# Changes to a nanobody against a Paraburkholderia polyketide cyclase / dehydrase

The target was a polyketide cyclase / dehydrase and lipid transport protein from Paraburkholderia.

Target sequence: MVSLYREVPLETDAASAWETLRDSRNLARVFAGVLTDVRVEGDLRTVTFANGSVIEERIVAVDDAHMRVAYAVRGPNFEQHAASMQIVDESGGRCRLVWISDFLPDDRRAMVEPLMDAGCAAAARNLGR

Starting nanobody, numbered sequentially along the chain: QVQLQESGGGLVQPGGSLRLSCIASGRTSSIYQMGWFRQVPGKERTFVSGILWSSGSTYYVNSVKGRFTISRDRAKNTVYLQMNSLKPEDTAVYYCAAWDLPFDPPYWGQGTQVTVSS

Predicted structure:
């Protein structure tokens, strides 16, 4: 059982960050350098990585009240996967991103963790713009 | 290790069609995705199309949507690219690619030349 947890301080207010994050069409911009494309069809978002590989994600919930998007990776790389990104309001017109990824089997950590760390760095640079 | 061999390239007039094939051998049971890139001399390889091996879901760069169709035959470990309504800007070396994990570098074929000219 793996549970990855990251917090990313953001240089923007929570409402602006959430407006960007809640719309999956913005992910290629938010995660520029990691992702090269995002396609959205209904509740399915498909992300293309810089190396040309493609991952399909099902959007499980977009919760405006808690500024939280929940999603799951589809396909054969995971037995089970559940993840969320949440904007947490901070004083002073700032916020942070809380990103959680829970999955099986455990050996997928070697794949997921570097991607998540790169994503945190990209989000810190680009989210709230 | 996965080895990839492309075939089906050639010279075709604008508006014509070609069908590329790529057969995978070696440790093919771990293949997650196969796909096609293309490269024009002096430029980097660029994504053309991909297919997820298990589900068969397909993805295309915008410039080829509606003209190119990727498909696979899992029993033969083969991916195909049907290229219709070819344009001079489709002229490139086409490379087959296979991924066993999304983040890792893909395995590459040797490439097959496609030339679209009058």
């Amino acid at each position: 059982m793996v549970s990855l947890y990251r917090e990313v301080p953001l240089e923007t207010d929570a409402a602006s960050a959430w407006e960007t994050l809640r719309d999956s069409r913005n992910l290629a911009r938010v995660f520029a350098g990691v992702l090269t494309d995002v396609r959205v069809e209904g509740d399915l978002r498909t992300v293309t990585f810089a190396n040309g590989s493609v991952i399909e994600e099902r959007i499980v919930a977009v919760d405006d009240a808690h500024m939280r998007v929940a999603y799951a990776v589809r396909g054969p790389n995971f037995e089970q996967h559940a993840a969320s990104m949440q904007i947490v309001d901070e004083s002073g017109g700032r916020c942070r991103l809380v990103w959680i990824s829970d999955f099986l089997p455990d050996d997928r950590r070697a794949m997921v963790e570097p991607l998540m760390d790169a994503g945190c760095a990209a989000a810190a640079r680009n989210l709230g713009r | 290790q996965v080895q990839l061999q492309e075939s089906g390239g050639g010279l075709v007039q604008p508006g014509g069609s070609l069908r590329l094939s790529c057969i995978a051998s070696g440790r093919t049971s771990s293949i997650y995705q196969m796909g096609w890139f293309r490269q024009v001399p002096g430029k980097e390889r660029t994504f053309v199309s991909g297919i997820l091996w298990s589900s068969g879901s397909t993805y295309y760069v915008n410039s080829v949507k509606g003209r190119f169709t990727i498909s696979r035959d899992r029993a033969k470990n083969t991916v195909y690219l049907q290229m219709n309504s070819l344009k001079p800007e489709d002229t490139a070396v086409y490379y087959c690619a296979a991924w066993d994990l999304p983040f890792d570098p893909p395995y590459w074929g040797q490439g097959t030349q496609v030339t679209v000219s009058s």

All structures were generated by a model, and the effects on binding were predicted from them rather than measured.

## Trial 1: Phe103Leu

Following Phe103Leu in CDR3, the complex showed greatly improved predicted binding. Phenylalanine had rested against the target's helical residues Met111 and Leu115; leucine kept both and also reached Phe49 on a strand. Its backbone took over the hydrogen bonds to target Asn51 and Ser53 from the binder's Pro102. The smaller, more flexible side chain probably let the loop seat better between helix and strand. The change was carried forward.

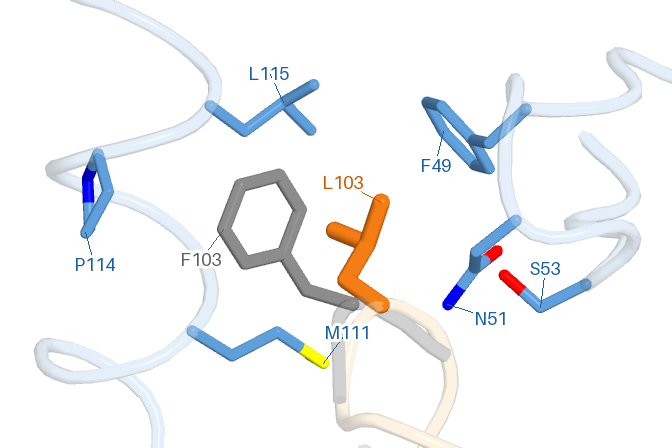
Phe103Leu, with the old side chain in gray, the new one in orange, and target residues including Phe49, Met111 and Leu115 in blue. Here and below, any dashes link polar atoms that lie close in one sampled model; only those that persist from model to model count as bonds in the text.

## Trial 2: Ser54Tyr

After Ser54Tyr in CDR2, the complex was predicted to be more stable. Serine had made no lasting contact, whereas tyrosine hydrogen-bonded to target Glu56 and lay against the loop at Gly75 and Pro76. The binder's Leu52 also picked up target Val54. Tyrosine seemed to span a gap that serine could not, offering a ring to the loop and a hydroxyl to the acid. This change was also kept.

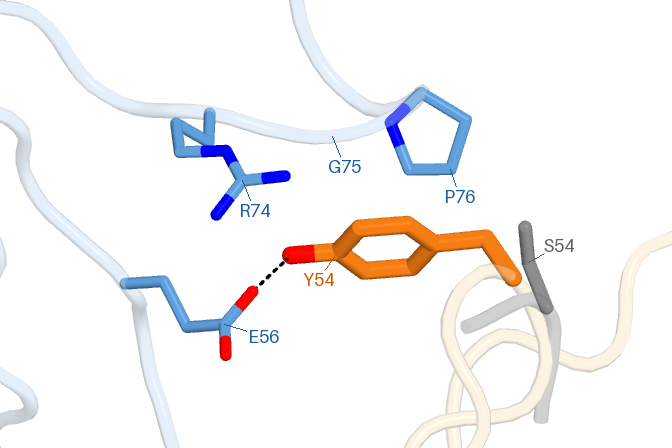
Ser54Tyr beside target Glu56, Arg74, Gly75 and Pro76.

## Trial 3: Tyr59Thr

The Tyr59Thr variant's modelled grip was tighter than before. This CDR2 tyrosine had touched target Arg39, Thr46 and Val54 and hydrogen-bonded to Glu56; threonine retained only Val54. However, the binder's Gln33 now packed against Val54 too, and its Ser57 gained a hydrogen bond to Arg39. Removing the bulky ring may have let these neighbours settle onto the target's strands. Thr59 joined Leu103 and Tyr54 in the best design so far.

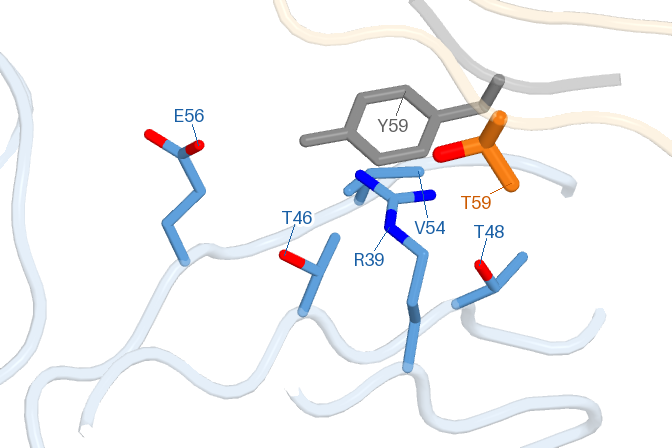
Tyr59Thr with target Arg39, Thr46, Val54 and Glu56.

## Trial 4: Leu103Val

With Leu103Val, predicted binding suffered, and leucine stayed. Valine had the same hydrophobic partners and backbone hydrogen bonds. Elsewhere, the binder's Leu101 gained target Arg108, while its Gln33 stopped packing against Val54. These contacts did not clearly explain the loss, though a shorter side chain branched at the beta carbon might fill the space less snugly.

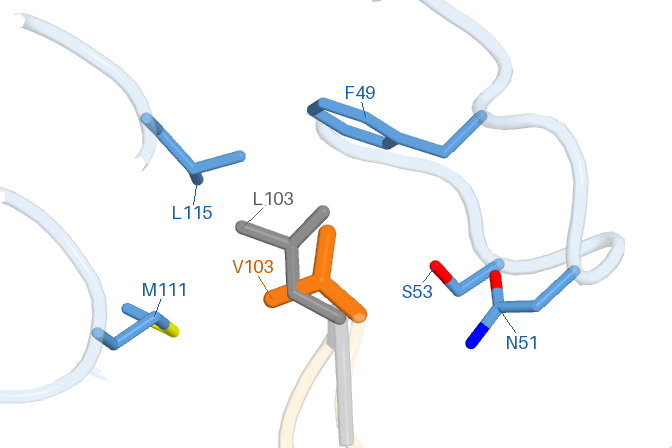
Leu103Val among target Phe49, Asn51, Ser53, Met111 and Leu115.

## Trial 5: Thr59Asp

With Thr59Asp included, the binder was predicted to fall far short of the best design so far, so threonine was retained. Aspartate gave up the contact with target Val54, and the nanobody shifted. Binder Tyr32 lost its hold on Val54 and Pro76, and framework Phe47 left target Gly52; new hydrogen bonds from binder Ser30, Tyr32 and Trp99 did not compensate. A carboxylate was probably unwelcome beside the hydrophobic valine.

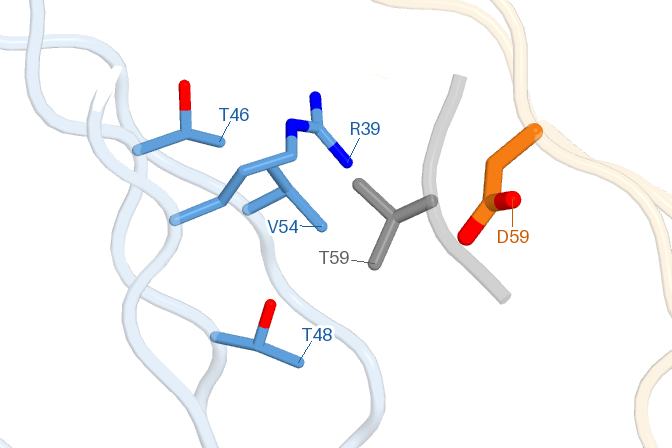
Thr59Asp near target Arg39, Thr46, Thr48 and Val54.

## Trial 6: Leu103Ile

With Leu103Ile in place, the model engaged the target less well than the best design so far, and the change was dropped. Isoleucine touched target Met111, Pro114 and Leu115 but missed Phe49, and the backbone hydrogen bonds to Asn51 and Ser53 reverted to binder Pro102, much as with the original phenylalanine. Together with valine, this suggested that leucine's shape mattered beyond its hydrophobicity.

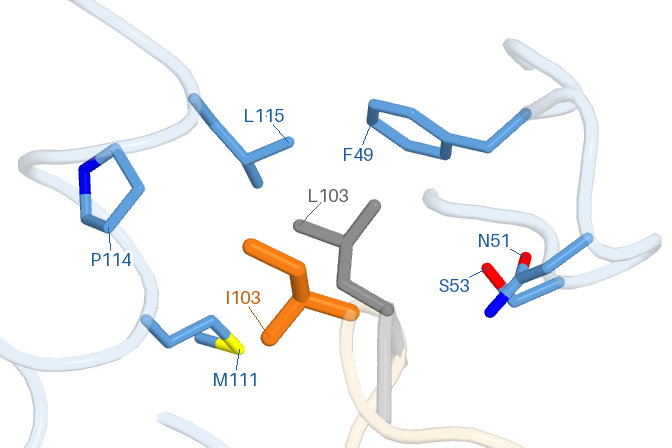
Leu103Ile with target Phe49, Met111, Pro114 and Leu115.

## Trial 7: Tyr32Leu

Following Tyr32Leu in CDR1, the complex showed severely impaired predicted binding, and tyrosine stayed. It had hydrogen-bonded to the backbone of target Val54 while leaning on Pro76 and Asn77. The leucine variant could not be placed reliably, so its contacts were unknown. Losing both ring and hydroxyl plausibly removed an anchor spanning the target's strand and loop.

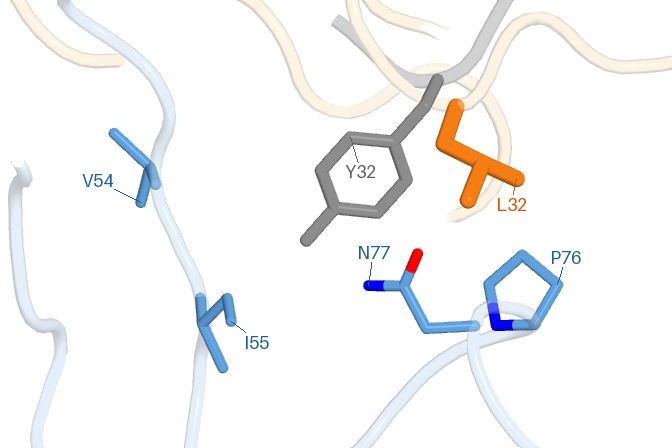
Tyr32Leu alongside target Val54, Ile55, Pro76 and Asn77.

## Trial 8: Tyr32Phe

After Tyr32Phe, the computed complex was less stable, and the change was set aside. The ring still lay against target Pro76 and Asn77, but the hydrogen bond to Val54 went with the hydroxyl. Since the penalty was milder than for leucine, ring and hydroxyl each appeared to contribute.

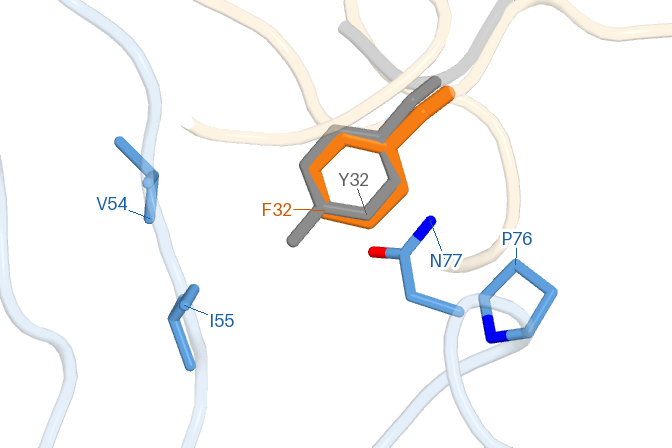
Tyr32Phe beside target Val54, Ile55, Pro76 and Asn77.

## Trial 9: Tyr54Glu

The Tyr54Glu variant's predicted grip was much looser than before, and it was discarded. Glutamate found no steady partner where tyrosine had held target Glu56, Gly75 and Pro76. Binder Ser57 also lost its bond to Glu56, and Tyr32 its contact with Asn77, although CDR3 gained contacts with target Ser53 and Pro76. Repulsion from Glu56 may have added to the cost of losing the ring.

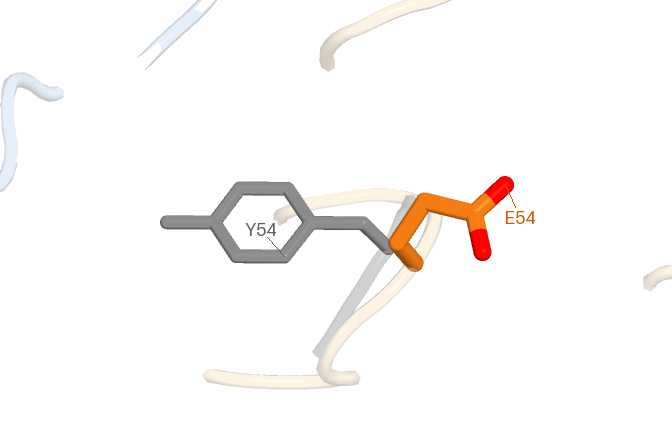
Tyr54Glu, with the old binder superimposed on the new pose and no target residue near enough to draw.

## Trial 10: Gln33Ser

With Gln33Ser in CDR1, predicted binding suffered badly, so glutamine remained. It had hydrogen-bonded to the backbone of target Gly52 and Val54 and packed along Ser53 and Val54. The serine variant gave no trustworthy arrangement of the complex. Serine was presumably too short to bridge those backbone groups.

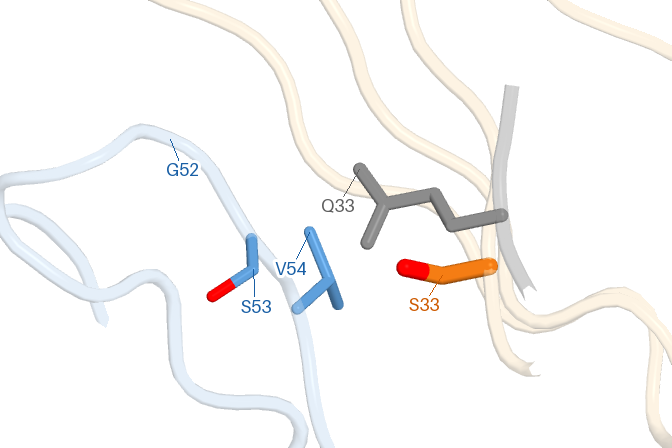
Gln33Ser with target Gly52, Ser53 and Val54.

## Trial 11: Gln33Asn

Carrying Gln33Asn, the binder was expected to underperform the best design so far by a wide margin, and glutamine again stayed. Asparagine preserved the amide but was one methylene shorter, and this variant's position on the target was also uncertain. The bonds to target Gly52 and Val54 apparently required glutamine's reach as well as its chemistry.

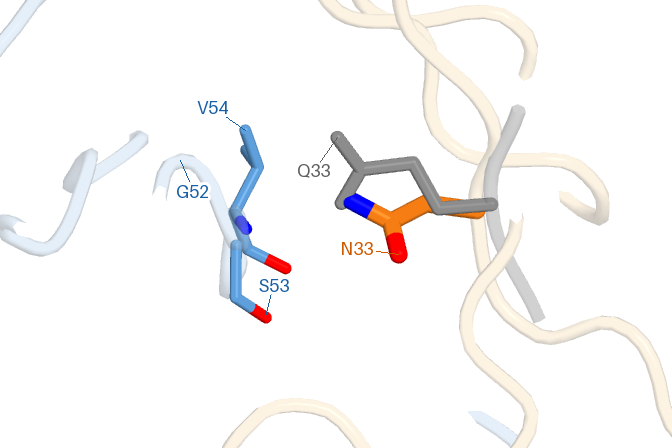
Gln33Asn next to target Gly52, Ser53 and Val54.

## Trial 12: Tyr54Ile

With Tyr54Ile in place, predicted engagement was far worse than for the best design so far, and tyrosine was kept. Like glutamate, isoleucine made no persistent contact. Binder Tyr32 and Ser57 again lost target Asn77 and Glu56 respectively, and the Thr58 backbone lost its bond to Arg39, despite the same CDR3 gains. That an uncharged residue also fared badly pointed to the missing tyrosine, more than charge, as the shared cause.

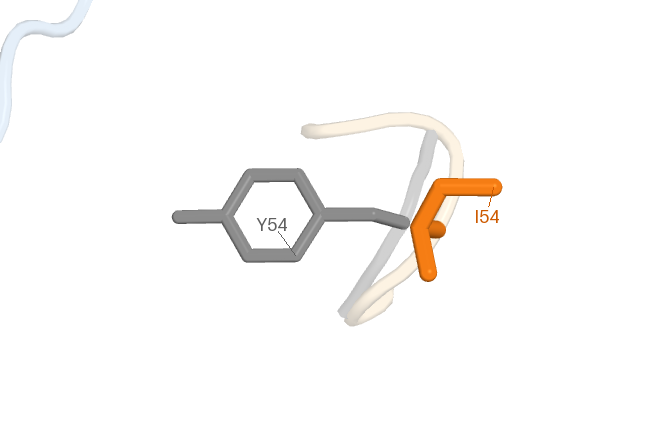
Tyr54Ile, with the old binder overlaid on the new pose and no target residue within drawing distance.

## Trial 13: Leu52Tyr

Following Leu52Tyr in CDR2, the complex showed sharply impaired predicted binding, and the change was not kept. Leucine had sat against target Val54 and Glu56. No dependable placement emerged with tyrosine, so I could only infer that its larger ring crowded this part of the strand.

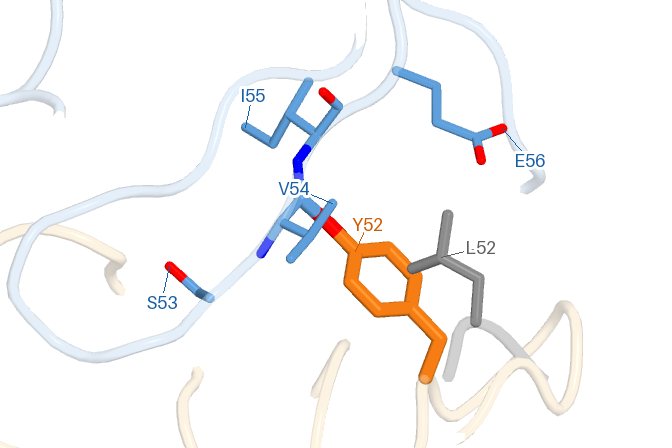
Leu52Tyr alongside target Ser53, Val54, Ile55 and Glu56.

## Trial 14: Leu101Ile

After Leu101Ile in CDR3, the complex was predicted to be about equally stable. Leucine had packed against target Asn77, while isoleucine only grazed Asn77 and Met111. This contact seemed peripheral, and with nothing gained, leucine stayed.

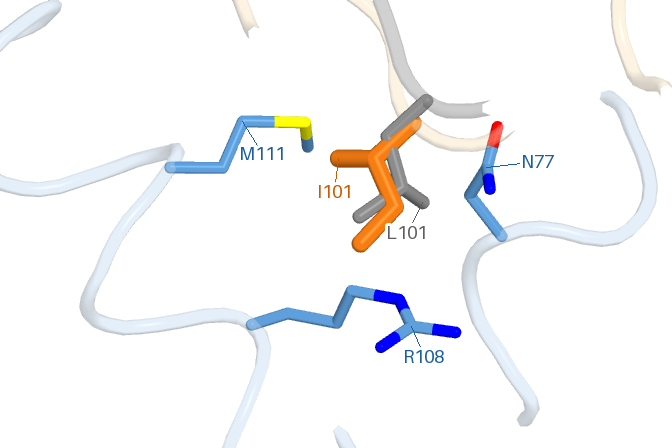
Leu101Ile near target Asn77, Arg108 and Met111.

## Trial 15: Asp104Gly

The Asp104Gly variant's modelled grip was looser than before, so aspartate was retained. Both residues hydrogen-bonded through their backbone to target Asn51, leaving the result unexplained by contacts. Glycine may have made CDR3 too flexible.

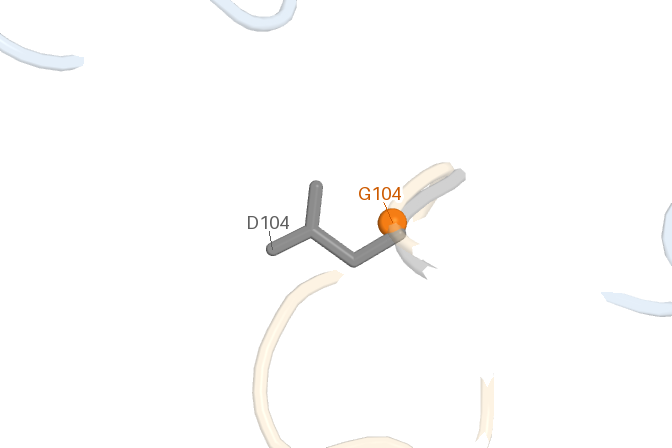
Asp104Gly, with no target residue close enough to show.

## The final design: Ser54Tyr/Tyr59Thr/Phe103Leu

The best design overall came from trial 3. It was predicted to bind far better than the starting nanobody, and its interface was modelled with confidence.

Final sequence: QVQLQESGGGLVQPGGSLRLSCIASGRTSSIYQMGWFRQVPGKERTFVSGILWYSGSTTYVNSVKGRFTISRDRAKNTVYLQMNSLKPEDTAVYYCAAWDLPLDPPYWGQGTQVTVSS

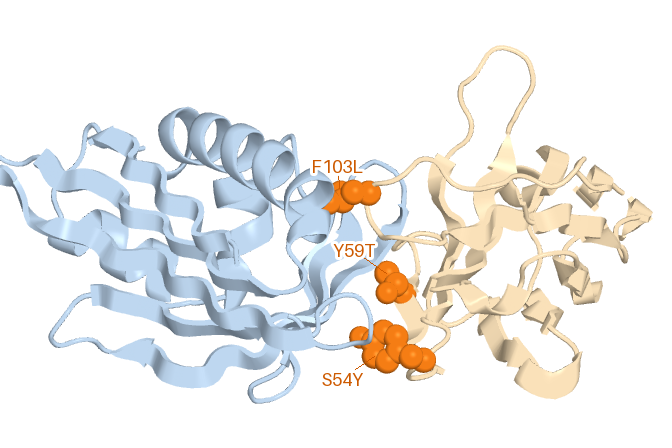
The whole final complex, with the target in pale blue, the binder in pale orange and the side chains changed from the start as orange spheres.

## What this target wants from a binder

The predictions favored a binder that held the target's strand from Gly52 to Glu56, along with the nearby loop and helix. In CDR1, that meant Tyr32 and Gln33, with the length and polar groups to bond to the strand's backbone. In CDR2, they favored Leu52 and a compact, uncharged Thr59 against target Val54, and Tyr54 bridging target Glu56 and the Gly75–Pro76 loop. In CDR3, Leu103 best suited the hydrophobic patch of target Phe49, Met111 and Leu115, while position 101 accepted leucine or isoleucine.

They argued against shortening binder Gln33, replacing the tyrosine at 32 or 54, placing tyrosine at 52 or 59, or putting an acid at 54 or 59. Phenylalanine or a beta-branched residue at 103 and glycine at 104 were also disfavored. At the central positions, even close chemical relatives weakened predicted binding, so reach and shape deserved as much attention as chemical class.